# Designing a minibinder against RsfS

The target is the ribosomal silencing factor RsfS from Hyphomicrobiales, a protein that keeps the two bacterial ribosomal subunits from joining. The site is a largely hydrophobic face of β-strands, bordered by loops with charged and polar side chains. The binder is a helical protein of 64 residues. All structures and outcomes here are computed, and none has been measured in an experiment.

Target sequence: MPSPARISVDDAVSRAIKTVLASLEDSKAENIVSIDIQGKSSLGDYMVVASGRSHRHVAAVADHLLKAIKDAGLGTARVEGLSGADWVLIDSGDIIVHVFRPEVRGCSPAPL

Starting binder: MKKKKKKKKLKALKALAKALEEAEDIDDNYIKALLALRRIAETHPELYGEVRSYFEKFVDKLKN

The two are predicted to dock like this:
Amino acid sequence: MPSPARISVDDAVSRAIKTVLASLEDSKAENIVSIDIQGKSSLGDYMVVASGRSHRHVAAVADHLLKAIKDAGLGTARVEGLSGADWVLIDSGDIIVHVFRPEVRGCSPAPL
Amino acid sequence: MKKKKKKKKLKALKALAKALEEAEDIDDNYIKALLALRRIAETHPELYGEVRSYFEKFVDKLKN
């Protein structure tokens, strides 16, 4: 039985980063920056940084991204910090995403 | 005790930031340190502004 057309690791990473960036744009994340770290680290292929307008928005951005990763068949991401929604880490193995709440100067301490 | 605990964490944060500033190359340890910054911000929300400022500075180094 012949295998389907091969997808290289580089093609899978390109699809993963496109999926992540599209999700962040779609959910209106701000200050989106993507950084290729393949030549700098073995801990991931890209680091992505984005911001939300509030902790509620940050959580919504993170949820949207998790669904997009799953729907694209990119595996299951690890999530940290979602309950506080101050600085959420979404690590899909290939792509490490940081979603930030706006700068806090004592106005909105992290509950819980 | 609370003030002493905060000052100890701020000192550790500044030491980590200094090490990252002095790093000549981006490597696995640099990325691990960035991930550690997130942990500090989560466990010490009173340091969020300083940690966020350091993180943004060091992410800019990654862009180069």

Every change is made in the binder, and each mutant is built from the best design so far and compared with it.

## Helix 3 and the target's loops

What does L37I/E42I/Y48R/R52E do to the starting design?

Prediction: Affinity is higher. Y48 hydrogen-bonds to the backbone of target D86, whereas R48 forms a salt bridge with that residue, packs against target W87 and bonds to the backbone of target R101. At position 52, glutamate gives up arginine's bond to target R101 but bonds to the backbone of target E103 and V104. A carboxylate suits exposed backbone NH groups, which may explain the fit. Positions 37 and 42 make little contact before or after. No single change can be credited, and all four are carried forward.

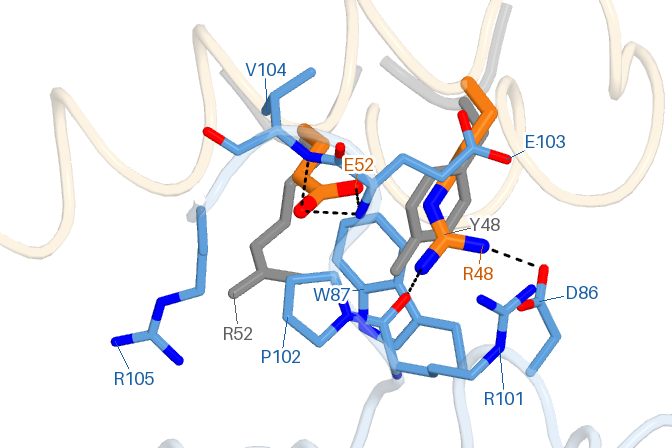
Y48R and R52E near target D86, W87 and R101 to R105, with old side chains in gray, new ones in orange and target residues in blue. Only one of the repeated predictions is pictured each time, with dashes for its possible hydrogen bonds; some don't hold up in repeat predictions, and the text doesn't count them.

How does D28W/E52K/V59I/L62K compare?

Prediction: It binds far worse, and no reliable bound structure emerges. Tryptophan cannot reproduce the hydrogen bonds from binder D28 to target S41 and S42, and lysine cannot accept those that binder E52 receives. L62K also puts a charge where leucine rests on target I35. Any of these could contribute, and the mutant is dropped.

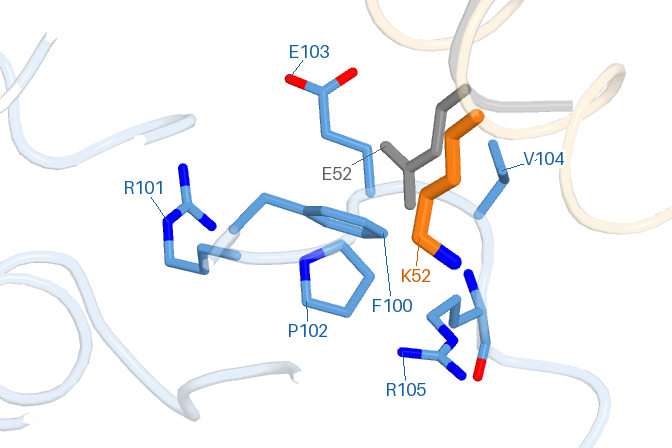
E52K beside target F100 to R105, with the mutant overlaid on the earlier design's pose.

What happens with D28E/L35I/R48Y/E52I?

Prediction: Affinity decreases. E28 still hydrogen-bonds to target S42, but I35 loses leucine's contact with target L89. Y48 keeps backbone bonds without the salt bridge to target D86, and I52 lies against target W87, F100 and P102 with no side-chain hydrogen bonds. Greasy contact may be a poor substitute for polar pairing here. None of the changes is kept.

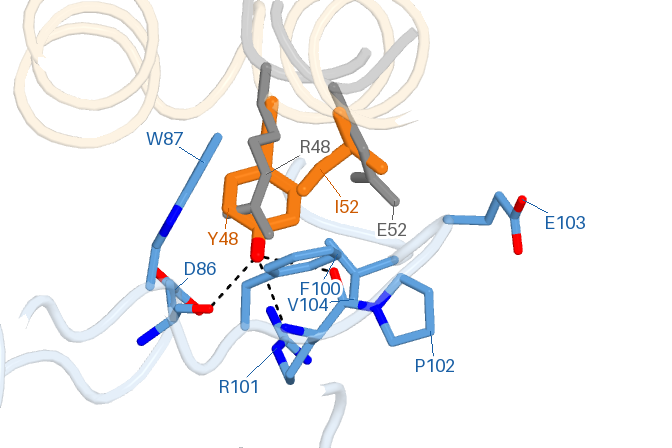
E52I and R48Y with target D86, W87 and F100 to V104.

## Across helices 2 and 3

What is the effect of K32R/A41V/E52R/K63S?

Prediction: These changes greatly impair binding, leaving the binder's placement uncertain. E52R removes the carboxylate that holds the backbone of target E103 and V104. A41V adds bulk against target W87, and K63S shortens a side chain that reaches target V33. Their effects cannot be separated, and the best design so far stands.

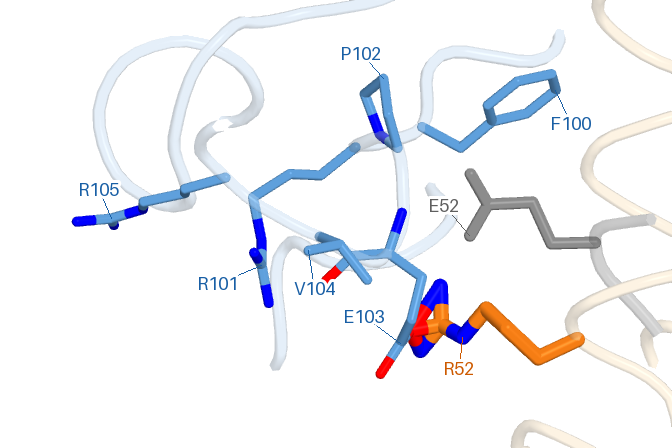
E52R next to target F100 to R105.

How does I26Y/R38V/E52V/V59M fare?

Prediction: Affinity is much lower, with no dependable model of the complex. Binder R38 forms a salt bridge with target E80 and bonds to the backbone of target E80 and W87. Valine can do neither, nor can it replace the hydrogen bonds of binder E52. Removing polar anchors from both helices is a plausible cause, though the larger residues at 26 and 59 may matter too. The mutant is set aside.

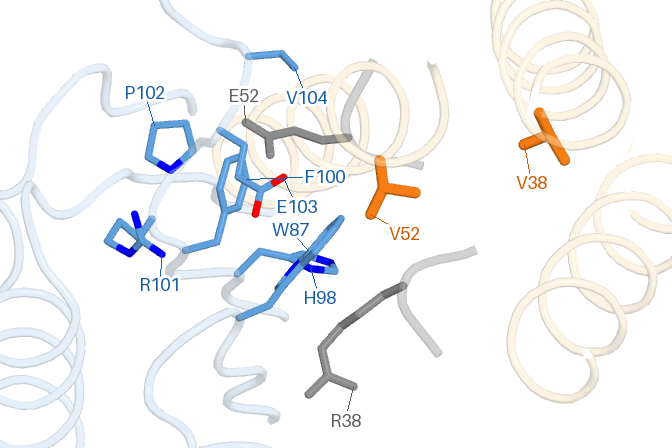
R38V and E52V, superimposed on the earlier design's pose, with target W87, H98 and F100 to V104.

What follows from D28E/E52A/E56D?

Prediction: The combination is very harmful, and the binder finds no convincing position. D28E and E56D keep their charge but alter their reach, which could disturb binder D28's bonds to the target serines and binder E56's salt bridge with target R105. E52A removes the group that grips the neighboring backbone. These changes are discarded.

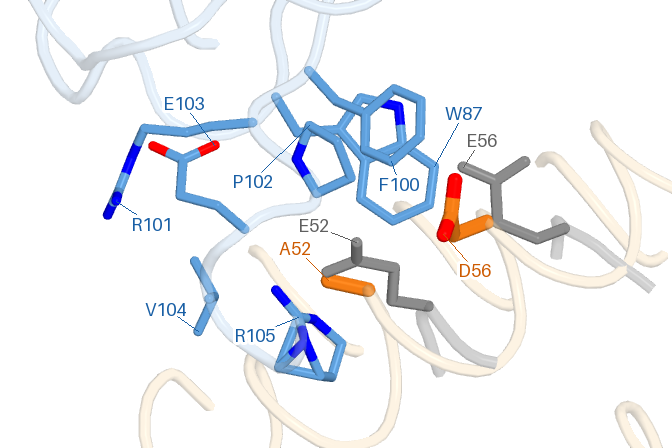
E52A and E56D near target W87 and F100 to R105.

## Around target W87

What does V51A do by itself?

Prediction: Affinity increases greatly. V51 packs against target W87, whereas A51 has no lasting contact with the target, and binder I42 now settles against that tryptophan. The smaller side chain may let the helices fit around the ring more comfortably, although the contacts alone do not explain so large a gain. V51A is carried forward.

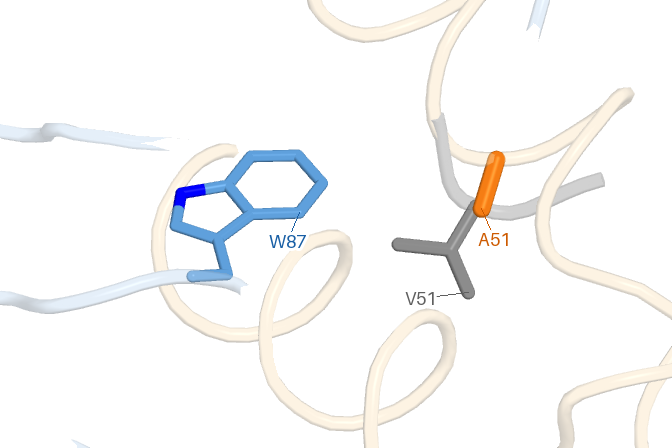
V51A beside target W87.

And what of I31Y/R38D/R48M/F55M?

Prediction: The mutant binds much worse and has no trustworthy docked structure. R38D puts a negative charge where arginine pairs with target E80, and R48M removes the partner of target D86. F55M takes an aromatic ring away from target V49, W87, H98 and F100, while I31Y enlarges a residue lying on target I37 and L43. With so much disturbed, no one cause stands out, and nothing is kept.

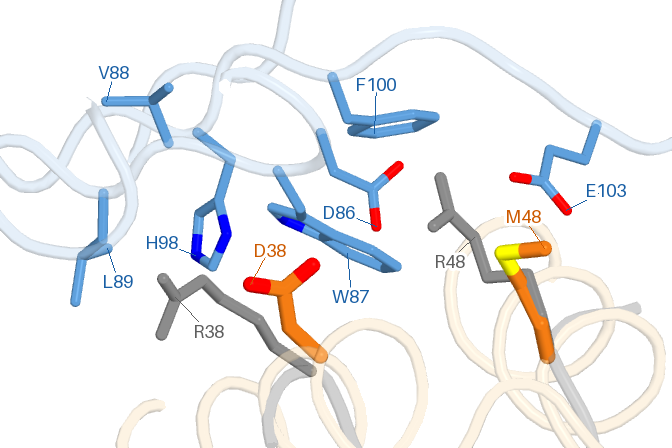
R38D and R48M placed on the earlier design's pose, with target D86 to L89, H98, F100 and E103.

How does the single change A41I turn out?

Prediction: It sharply impairs binding. Isoleucine touches target W87 just as alanine does, but binder I42 and R48 both lose their packing on that ring, and binder D28 loses its contact with target L43. The branched side chain probably acts as a wedge that holds its neighbors away. A41 stays.

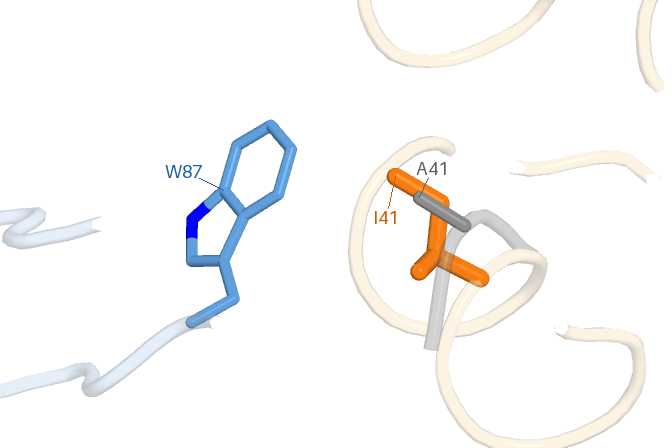
A41I against target W87.

## The central strands and the target's acidic edge

What comes of I31E/R38G/F55Y?

Prediction: Affinity falls steeply, and the binding arrangement is unresolved. I31E brings a charge to the hydrophobic target residues I37 and L43. R38G removes the salt bridge to target E80 and may weaken helix 2, while F55Y adds a hydroxyl to a largely nonpolar contact. Each is a possible cause, and the mutant is rejected.

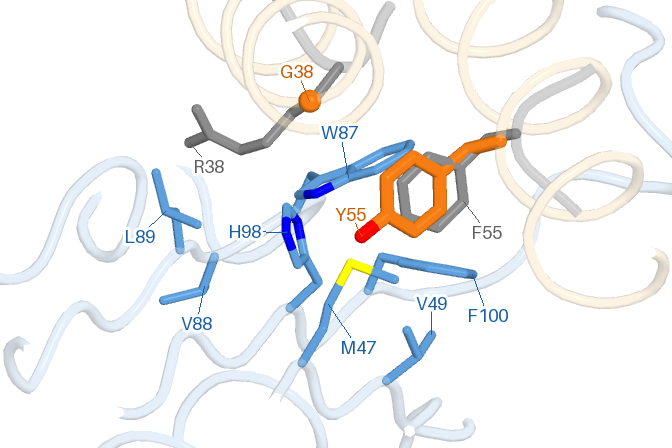
F55Y and R38G with target M47, V49, W87 to L89, H98 and F100.

How does R38F/R48E/E52N/F55Y perform?

Prediction: It binds far worse, again without a credible complex. Both binder arginines that pair with target acids are gone, and E48 would be expected to repel target D86 and E103. N52 is also shorter than glutamate and uncharged. The share due to F55Y is unknown, and the best design so far is unchanged.

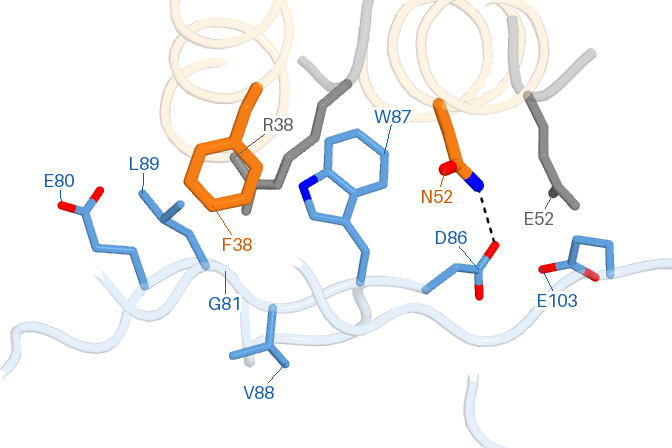
R38F and E52N near target E80, G81, D86 to L89 and E103.

What does F55L do alone?

Prediction: Affinity is much lower. Phenylalanine spans target V49, W87, H98 and F100, but leucine reaches only W87 and F100. New contacts between binder R48 and target D86 do not make up the difference. Hydrophobicity alone seems insufficient at a spot that fits a broad, flat ring, so F55 is retained.

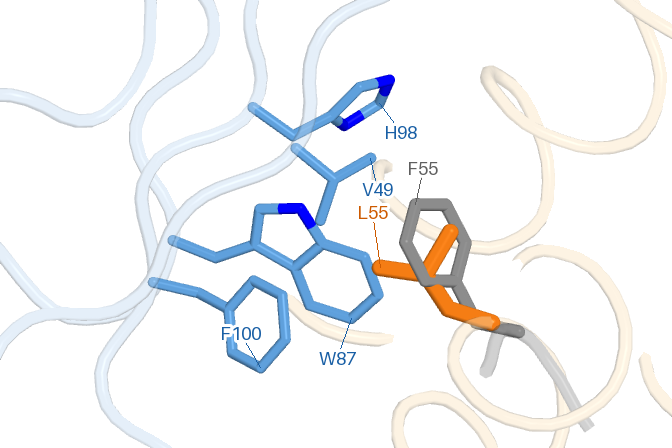
F55L among target V49, W87, H98 and F100.

What is the result of D27S/R38V/R48I?

Prediction: The set is very harmful to binding, and the binder cannot be placed with confidence. Binder D27 only grazes target K40 and S41, so the likelier cause is the loss of both arginines, with their salt bridges and backbone bonds. The mutant is not pursued.

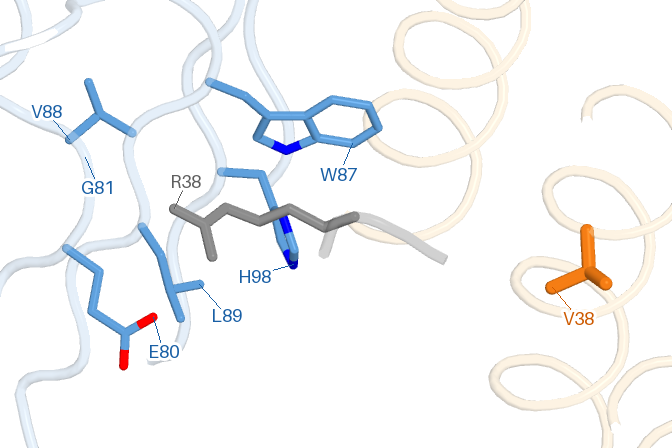
R38V mapped onto the earlier design's pose, with target E80, G81, W87 to L89 and H98.

What happens when R38V is the only change?

Prediction: Affinity decreases, though less than in the combinations containing this change. Valine packs on target W87 and H98, and binder R39 and I42 pick up contact with target E80. However, arginine's salt bridge, its backbone bonds and its contact with target L89 all disappear. The new packing apparently cannot repay that loss, and R38 stays.

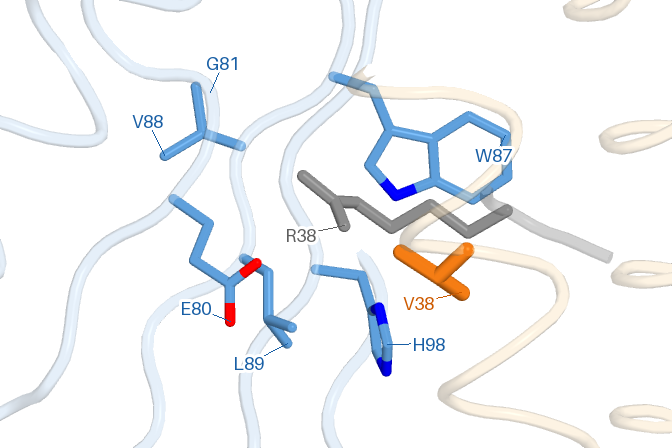
R38V with target E80, G81, W87 to L89 and H98.

## The target's C-terminal region

How does K18L/H44A/S53A affect the design?

Prediction: It improves binding. S53 only brushes target V104, whereas A53 packs on target P109. L18 lightly touches target L112, which binder A17 now packs against, and binder E52 regains a bond to the backbone of target V104 that had lapsed in the preceding design's model. Position 44 has no stable target contact either way. A less polar surface may suit the target's proline-rich tail, but no change is tested alone. All three are carried forward.

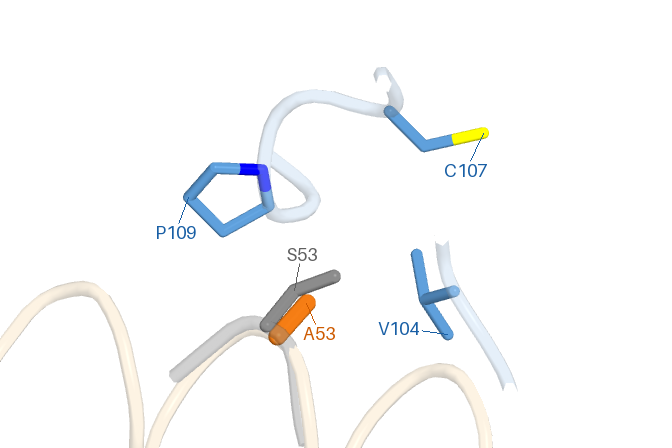
S53A near target V104, C107 and P109.

What does R48A do?

Prediction: The mutant binds worse. R48 forms salt bridges with target D86 and E103, packs on target W87 and bonds to the backbone of target R101, and alanine does none of this. Binder E52 also loses its hold on target V104 and lies close to the like-charged target E103. The arginine may therefore help the two acids tolerate each other, and it is kept.

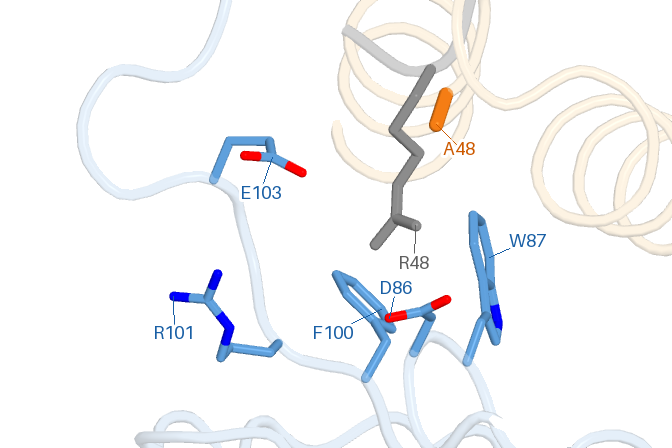
R48A with target D86, W87, F100, R101 and E103.

## What this target wants from a binder

The best design overall carries K18L/L37I/E42I/H44A/Y48R/V51A/R52E/S53A. It is predicted to bind far better than the starting design, and its interface is modelled with confidence.

Final binder: MKKKKKKKKLKALKALALALEEAEDIDDNYIKALLAIRRIAITAPELRGEAEAYFEKFVDKLKN

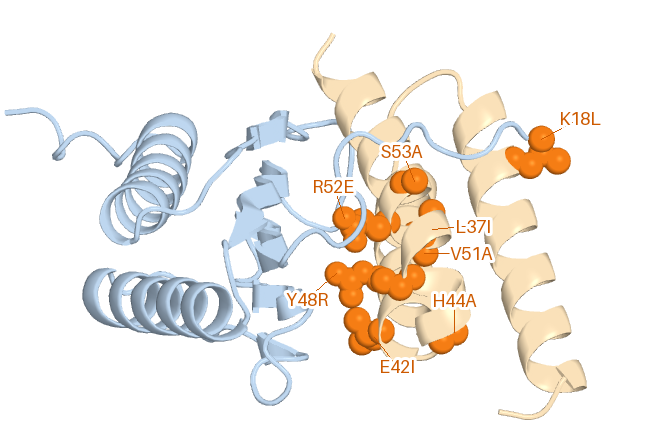
The final complex, with the target in pale blue, the binder in pale orange and side chains that differ from the start as orange spheres.

The predictions favor a close fit around target W87, with phenylalanine at binder position 55 and small residues at 41 and 51. They also favor arginine at binder positions 38 and 48, pairing with target E80, D86 and E103 while bonding to nearby backbone. Single changes support each of these five preferences.

Other preferences rest on combined changes and modelled contacts. Glutamate at binder position 52 suits the backbone of target E103 and V104, and aspartate at 28 suits target S41 and S42. Binder I31, L35, V59 and L62 cover hydrophobic target residues, while A17 and A53 meet the tail.

The predictions argue against crowding target W87, replacing the ring of binder F55 with a smaller side chain, or trading the charged anchors for nonpolar or oppositely charged residues.